A nanobody against a Sphaerobacter XRE family regulator

The target is a transcriptional regulator of the XRE family from Sphaerobacter, possibly just one domain of it. The site is formed mostly by helices, with a few loop residues alongside.

Target sequence: MGERGESYREAVGATIRGLRLTRGWSLRDLSQASGISVPYLSEIERGRKDPSGAVLAQLAEALDLSLGALLCEIGRAIDASYTPDGAMSARQELRAALEGLPEEDVAEVARFARYLRWRREQDSG

Starting nanobody, 115 residues: QVQLQESGGGLVQAGGSLRLSCAVSGITSNAHLAYWYRQAPGKQRELVAIILFSNMPFYADSAKGRFTISRDNTKNTVYLQMDNLKPEDTAVYYCNAYYKSENYWGQGTQVTVSS

A model of the two together, with the target as the first chain:
Amino acid sequence: MGERGESYREAVGATIRGLRLTRGWSLRDLSQASGISVPYLSEIERGRKDPSGAVLAQLAEALDLSLGALLCEIGRAIDASYTPDGAMSARQELRAALEGLPEEDVAEVARFARYLRWRREQDSG
Amino acid sequence: QVQLQESGGGLVQAGGSLRLSCAVSGITSNAHLAYWYRQAPGKQRELVAIILFSNMPFYADSAKGRFTISRDNTKNTVYLQMDNLKPEDTAVYYCNAYYKSENYWGQGTQVTVSS
């Protein structure tokens, strides 16, 4: 859908802008470091252009990041902008909360989730 | 509509601490980049801290080791903890949110650090 493409482009743009600003860089500074023109960078940051993987790799290198690190930050930006009625935001928070937990603790969370699911089915029935 | 409201400023003696808050409405706090800026009298507004979507913080050199930016997604609030304050930190502090290609600014909160 075009709306999903717009959301993706906005997330990419916001991420590049944020990373540029953490270095205290103007668009000209990023242009000089990456070899990408100022007008094109401006369009990327505003979500008007969908940069290729090669362009993203150039940007990551200029920002002293692996491409994987850049893509992870973009992914978090995408997840942060997906908030249908708040329920998906809670799911995102749950995923983040589970990272780094020991398997025993994750299992406890899973047991509670199954209880809630069972309870909900009893109320429906 | 997106609105930002800073609070927590005031008068504090050098070496003291303040915690600034930025209440964000009209978006979830994790759906935007957040910044703290400051502007001293007669000076240009300068960046103090940034918090990325991953909650990774970045700081201006003047803030490193003394200031901490954070966010609480359950309260839609961004914080700036300021420790070991110096007279040079006296300024109006602004929060800024970058969301859907636009910047939104609060009205600012005054921080005054006396000798």

Numbering runs sequentially along each chain and follows no antibody scheme. Every structure here is computed, and every verdict on binding is a prediction rather than a measurement. Each step mutates the binder in the best design so far, called the parent.

We begin with Phe58→Gly in CDR2. The starting design has no reliable pose, so Phe58 has no known partners. The variant is predicted to be a stronger binder and becomes the parent. Gly58 only grazes target Thr22, so the benefit may come from removing bulk or loosening the backbone.

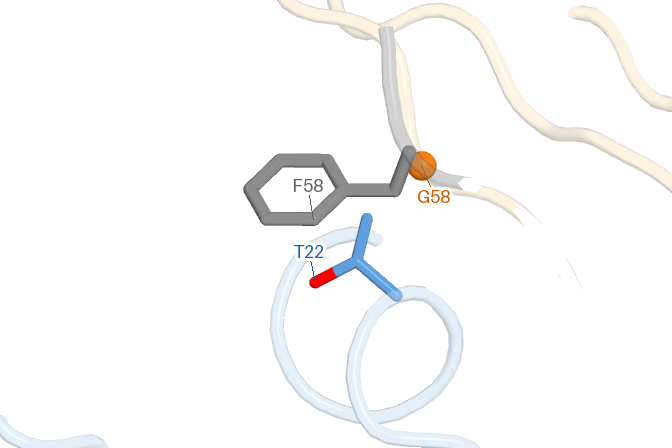
Phe58→Gly near target Thr22, with the old side chain gray, the new one orange and target residues blue. Dashes in these pictures mark polar contacts in a single prediction; the description keeps to bonds found in a majority of the models.

Step two is Ala31→Tyr + Lys100→Arg. In CDR1, Ala31 brushes target Ala80 and Ser81; in CDR3, Lys100 lies against target Glu10. The binder is predicted to bind tighter, and both mutations are kept. Tyr31 finds no lasting partner, while Arg100 forms a salt bridge with Glu10 and binder His32 gains contacts with target Ala14 and Ala77. The charge pairing may help, but neither mutation is isolated.

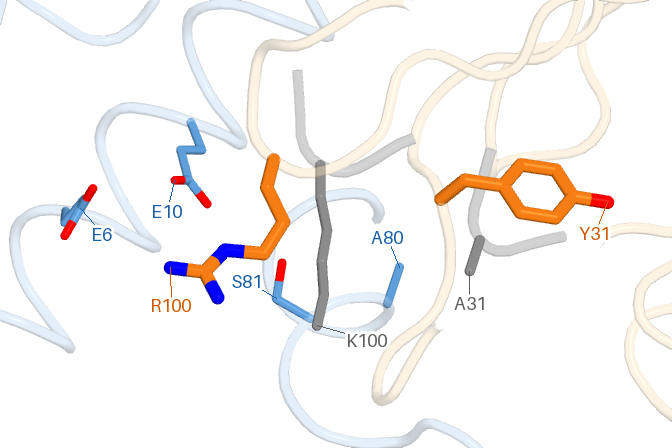
Ala31→Tyr + Lys100→Arg with target Glu6, Glu10, Ala80 and Ser81.

Step three is Tyr98→Gln + Ser101→Arg in CDR3. Tyr98 rests on target Ala14 and Arg17 and hydrogen-bonds to the Glu45 backbone; Ser101 skims target Glu10 and Arg46. Predicted binding deteriorates sharply, and the parent stays. No reliable pose remains. Losing the ring or placing a positive charge beside Arg46 could each be responsible.

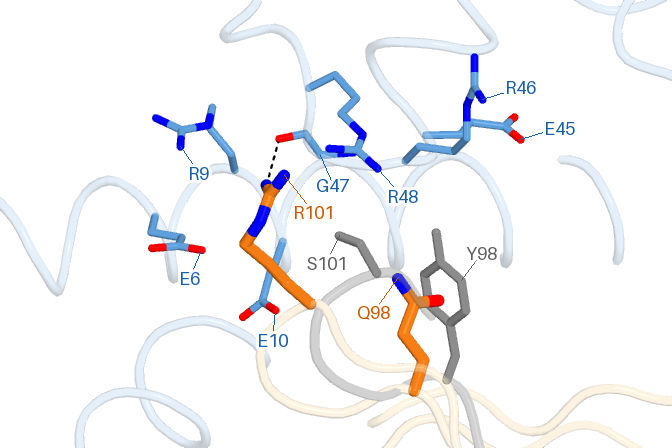
Tyr98→Gln + Ser101→Arg with target Glu10, Glu45, Arg46 and their neighbors.

Step four is Leu33→Met in CDR1, where leucine sits against target Arg17 and Gly18. Predicted affinity falls steeply, so leucine is retained. The variant cannot be placed with confidence. Both side chains are hydrophobic, which suggests that shape matters: branched leucine may fit this helix face better than longer, more flexible methionine.

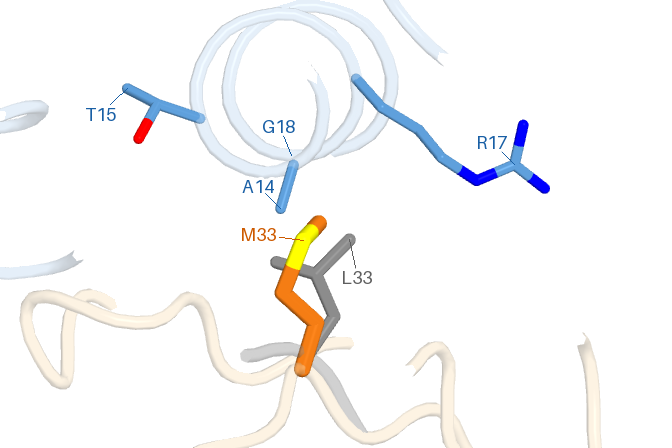
Leu33→Met laid onto the parent's pose, with target Ala14, Thr15, Arg17 and Gly18.

Step five is Phe53→Ile in CDR2, where the ring leans on target Ala80. The variant is predicted to be a stronger binder and takes over as parent. Ile53 covers both Ala77 and Ala80, and binder Leu52 reaches target Glu73, though His32 lets go of Ala77. A compact aliphatic group probably nestles more easily between these alanines.

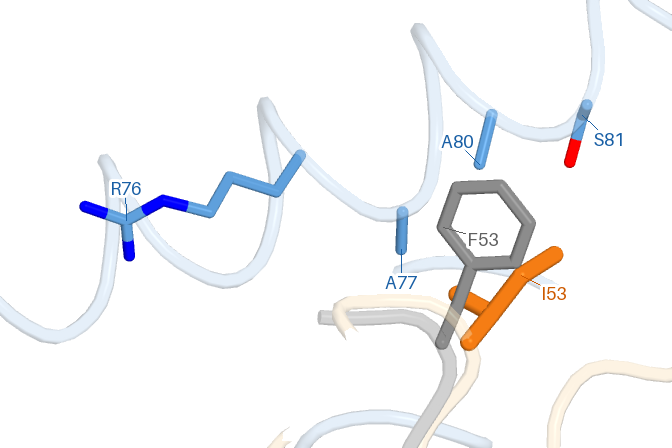
Phe53→Ile with target Arg76, Ala77, Ala80 and Ser81.

Step six is Asn30→His in CDR1. The asparagine hydrogen-bonds to the target backbone at Ala80 and Thr83. The binder is expected to bind about as before, and the parent is unchanged. His30 bonds to the backbone of target Gly86 instead, apparently an even trade.

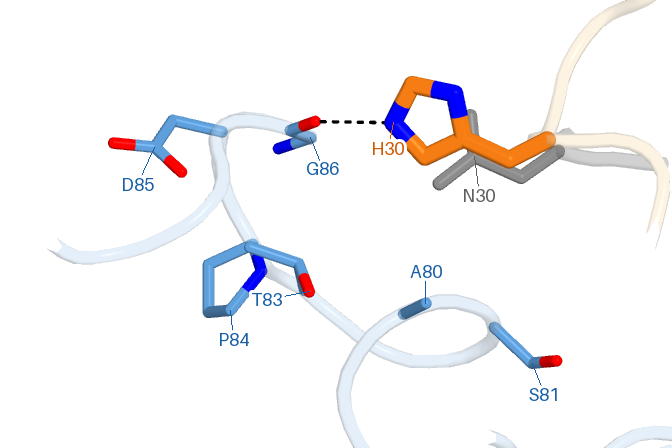
Asn30→His with target Ala80, Thr83, Gly86 and their neighbors.

Step seven is Ser101→Lys. The serine now lies against target Arg46 and hydrogen-bonds to its backbone. Modelled binding deteriorates badly, and the mutation is dropped. No dependable pose survives. As in step three, a long, positive side chain occupies this position, where it may crowd or repel Arg46.

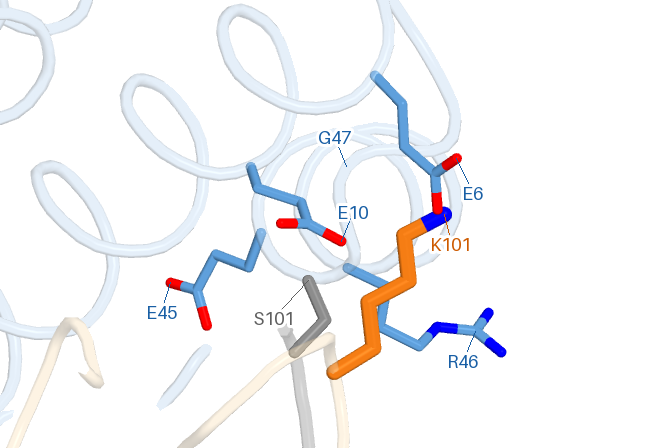
Ser101→Lys with target Glu10, Glu45, Arg46 and their neighbors.

Step eight is Leu52→Phe + Tyr98→Trp. In CDR2, Leu52 contacts target Gly18 and Glu73; Tyr98 still holds target Ala14, Arg17 and the Glu45 backbone. Predicted affinity goes up, and the pair is carried forward. Phe52 covers Gly18 and Leu19, while Trp98 gives up the hydrogen bond and spans Ala14, Arg17 and Arg46. Binder Arg100 gains a backbone hydrogen bond to target Glu10. Broad rings generally suit both the flat patch over a glycine and the faces of arginines, so either mutation could be contributing.

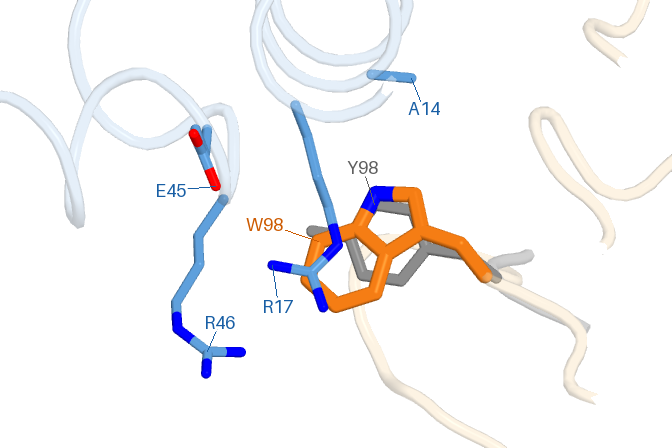
Tyr98→Trp with target Ala14, Arg17, Glu45 and Arg46.

Step nine is His32→Tyr + Ser101→Gly. In CDR1, His32 fits against target Glu10, Ala11 and Ala14; Ser101 contacts target Arg46 through packing and hydrogen bonds. The variant is predicted to be a weaker binder and is set aside. Tyr32 makes no stable contact, Gly101 only brushes Arg46, and binder Ile53 leaves target Ala80. This step alone cannot apportion the loss.

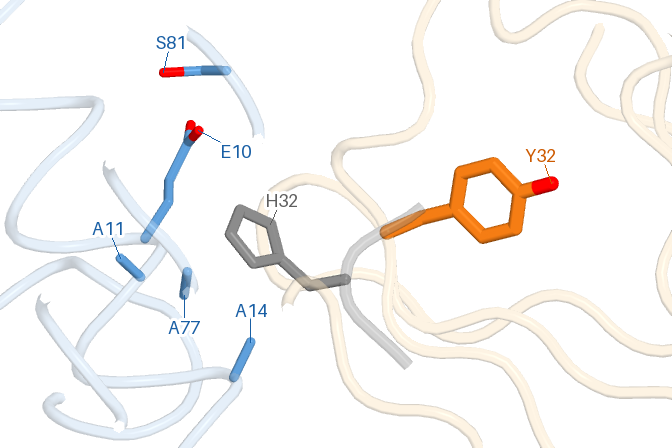
His32→Tyr with target Glu10, Ala11, Ala14, Ala77 and Ser81.

Step ten is His32→Tyr by itself, replacing the same ring on target Glu10, Ala11 and Ala14. The binder is predicted to bind far more loosely, so histidine stays. Tyr32 again has no partner, and the pose shifts, parting Ile53 from target Ala80 and Trp98 from target Ala14. Tyrosine is probably too large for this spot.

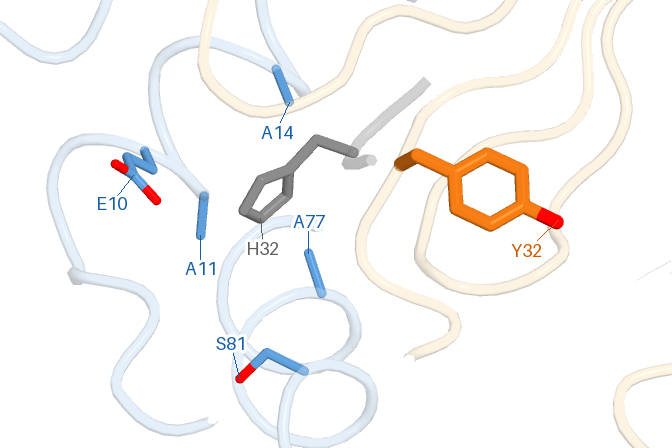
His32→Tyr alone, with target Glu10, Ala11, Ala14, Ala77 and Ser81.

Step eleven is Trp98→Glu, replacing the ring that spans target Ala14, Arg17 and Arg46. Computed binding deteriorates, and tryptophan is kept. Glu98 does form a salt bridge with Arg17, but an exposed charge pair apparently cannot repay the lost packing.

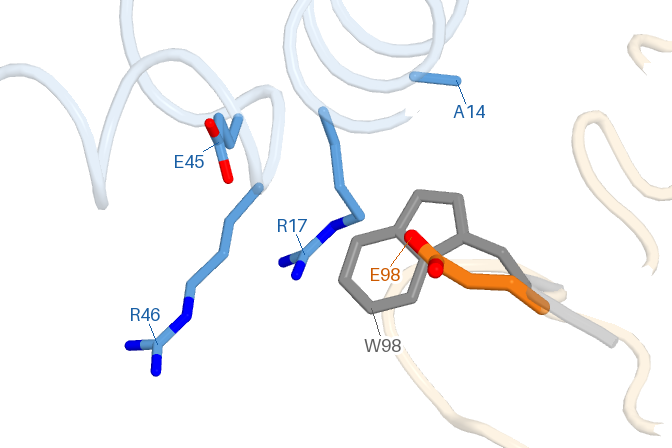
Trp98→Glu with target Ala14, Arg17, Glu45 and Arg46.

Step twelve is Ser101→Gly alone, removing the side chain beside target Arg46. Predicted affinity stays about the same, and the parent stands. Gly101 keeps a backbone hydrogen bond to Arg46, while Arg100 swaps its backbone bond for salt bridges with target Glu6 and Glu10. Smallness seems to matter more than the hydroxyl, which points to Tyr32 as the problem in step nine.

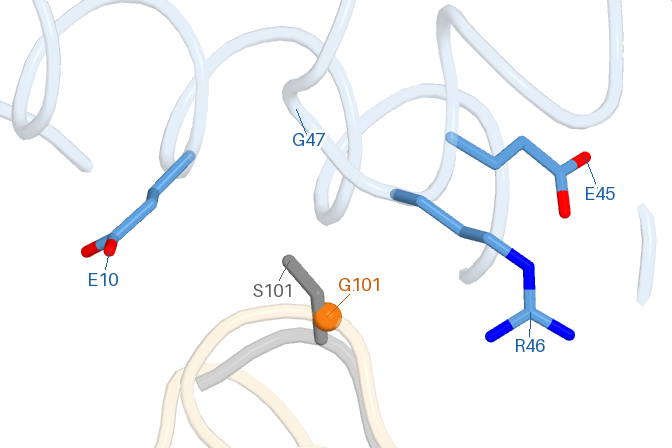
Ser101→Gly with target Glu10, Glu45, Arg46 and Gly47.

Step thirteen is Tyr31→Ala + His32→Tyr. Tyr31 has no regular partner, whereas His32 rests on target Glu10, Ala11 and Ala14. The variant is expected to be a weaker binder and is not adopted. Ala31 grazes target Ser81, and Tyr32 is once more disengaged. Trimming its neighbor may soften the penalty seen in step ten, but does not remove it.

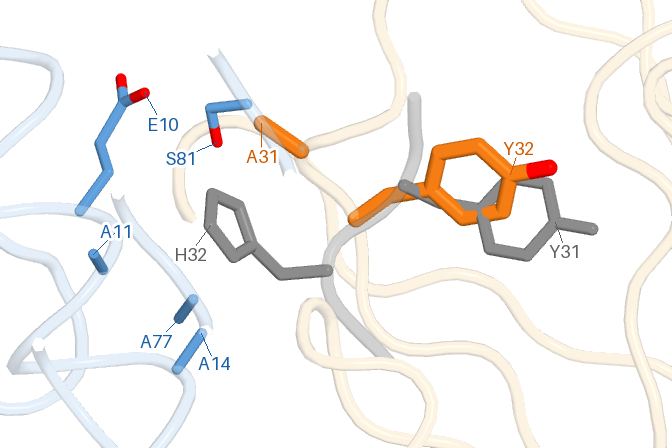
Tyr31→Ala + His32→Tyr with target Glu10, Ala11, Ala14, Ala77 and Ser81.

Step fourteen is Tyr59→Lys in CDR2, where the tyrosine only skims target Thr22. The binder is predicted to bind more loosely, so Tyr59 remains. Lys59 skims the same residue, and distant Arg100 exchanges its backbone bond to target Glu10 for a salt bridge. These contacts offer no clear explanation.

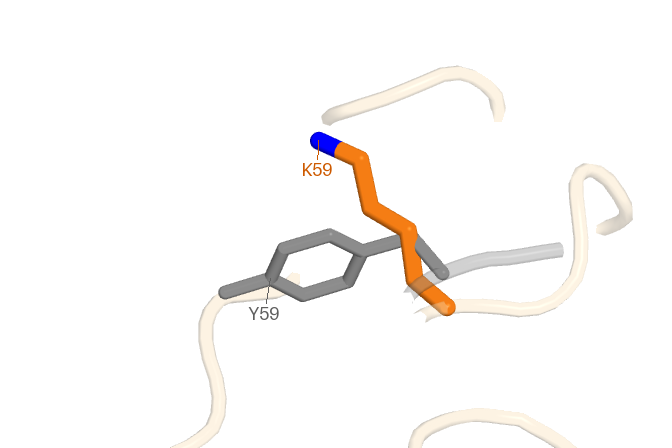
Tyr59→Lys, with no target residue close enough to be drawn.

Step fifteen is Phe52→Leu + Pro57→Gly in CDR2. Phe52 covers target Gly18 and Leu19, and Pro57 meets target Glu99. Predicted binding deteriorates, and both mutations are discarded. Leu52 keeps Gly18 and Leu19 and adds target Glu73, but Gly57 leaves Glu99 and binder Met56 loses Glu73. A floppier loop, the smaller side chain at 52, or both may be the cause.

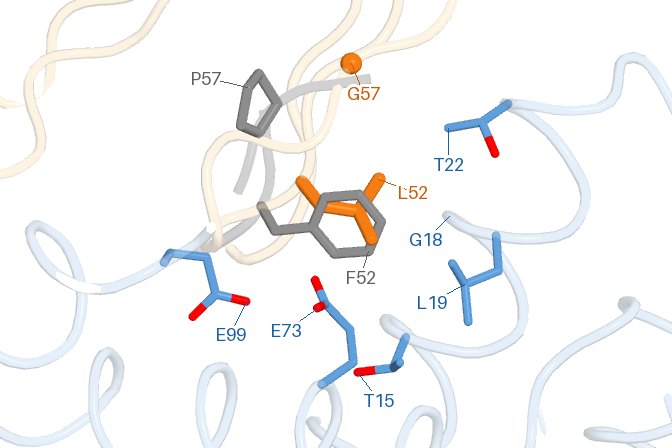
Phe52→Leu + Pro57→Gly with target Gly18, Leu19, Thr22, Glu73, Glu99 and Thr15.

Step sixteen is Tyr35→Asp in CDR1. The tyrosine hydrogen-bonds to target Arg17 and lies against Leu21. Predicted affinity plunges, and the parent is retained. No trustworthy pose is left. Although its charge complements arginine, aspartate probably lacks the reach for Arg17 and the nonpolar surface for Leu21.

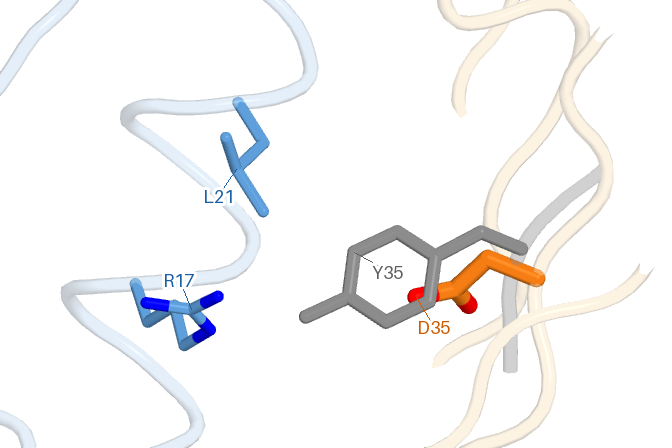
Tyr35→Asp laid onto the parent's pose, with target Arg17 and Leu21.

The best design overall is the one from step eight, carrying Ala31→Tyr + Leu52→Phe + Phe53→Ile + Phe58→Gly + Tyr98→Trp + Lys100→Arg. It is predicted to bind far better than the start, with a confidently modelled interface.

Final sequence: QVQLQESGGGLVQAGGSLRLSCAVSGITSNYHLAYWYRQAPGKQRELVAIIFISNMPGYADSAKGRFTISRDNTKNTVYLQMDNLKPEDTAVYYCNAWYRSENYWGQGTQVTVSS

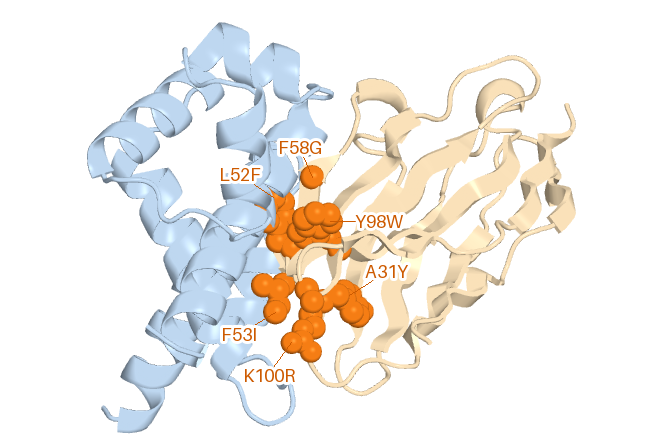
The final complex, target pale blue and binder pale orange, with side chains that differ from the start as orange spheres.

The predictions favor a binder that closely covers the target helix from Glu10 to Leu21. In the binder, that means compact His32 on target Glu10, Ala11 and Ala14, branched Leu33 on Ala14, Arg17 and Gly18, and Tyr35 reaching Arg17 and Leu21. Position 98 does best with a broad aromatic ring across target Ala14, Arg17 and Arg46. Position 101 should stay small, serine or glycine, beside target Arg46.

In CDR2, the predictions favor aliphatic Ile53 on target Ala77 and Ala80, glycine at 58 and tyrosine at 59. Phe52 on target Gly18 and Leu19, Pro57 on Glu99 and, in CDR3, Arg100 near Glu10 belong to the preferred design too, though each was changed only alongside another mutation.

The choices to avoid are tyrosine at 32, methionine at 33, long positive side chains at 101, and acids in place of the rings at 35 and 98. Even beside this target's arginines, the predictions prefer fitted packing to an added opposite charge.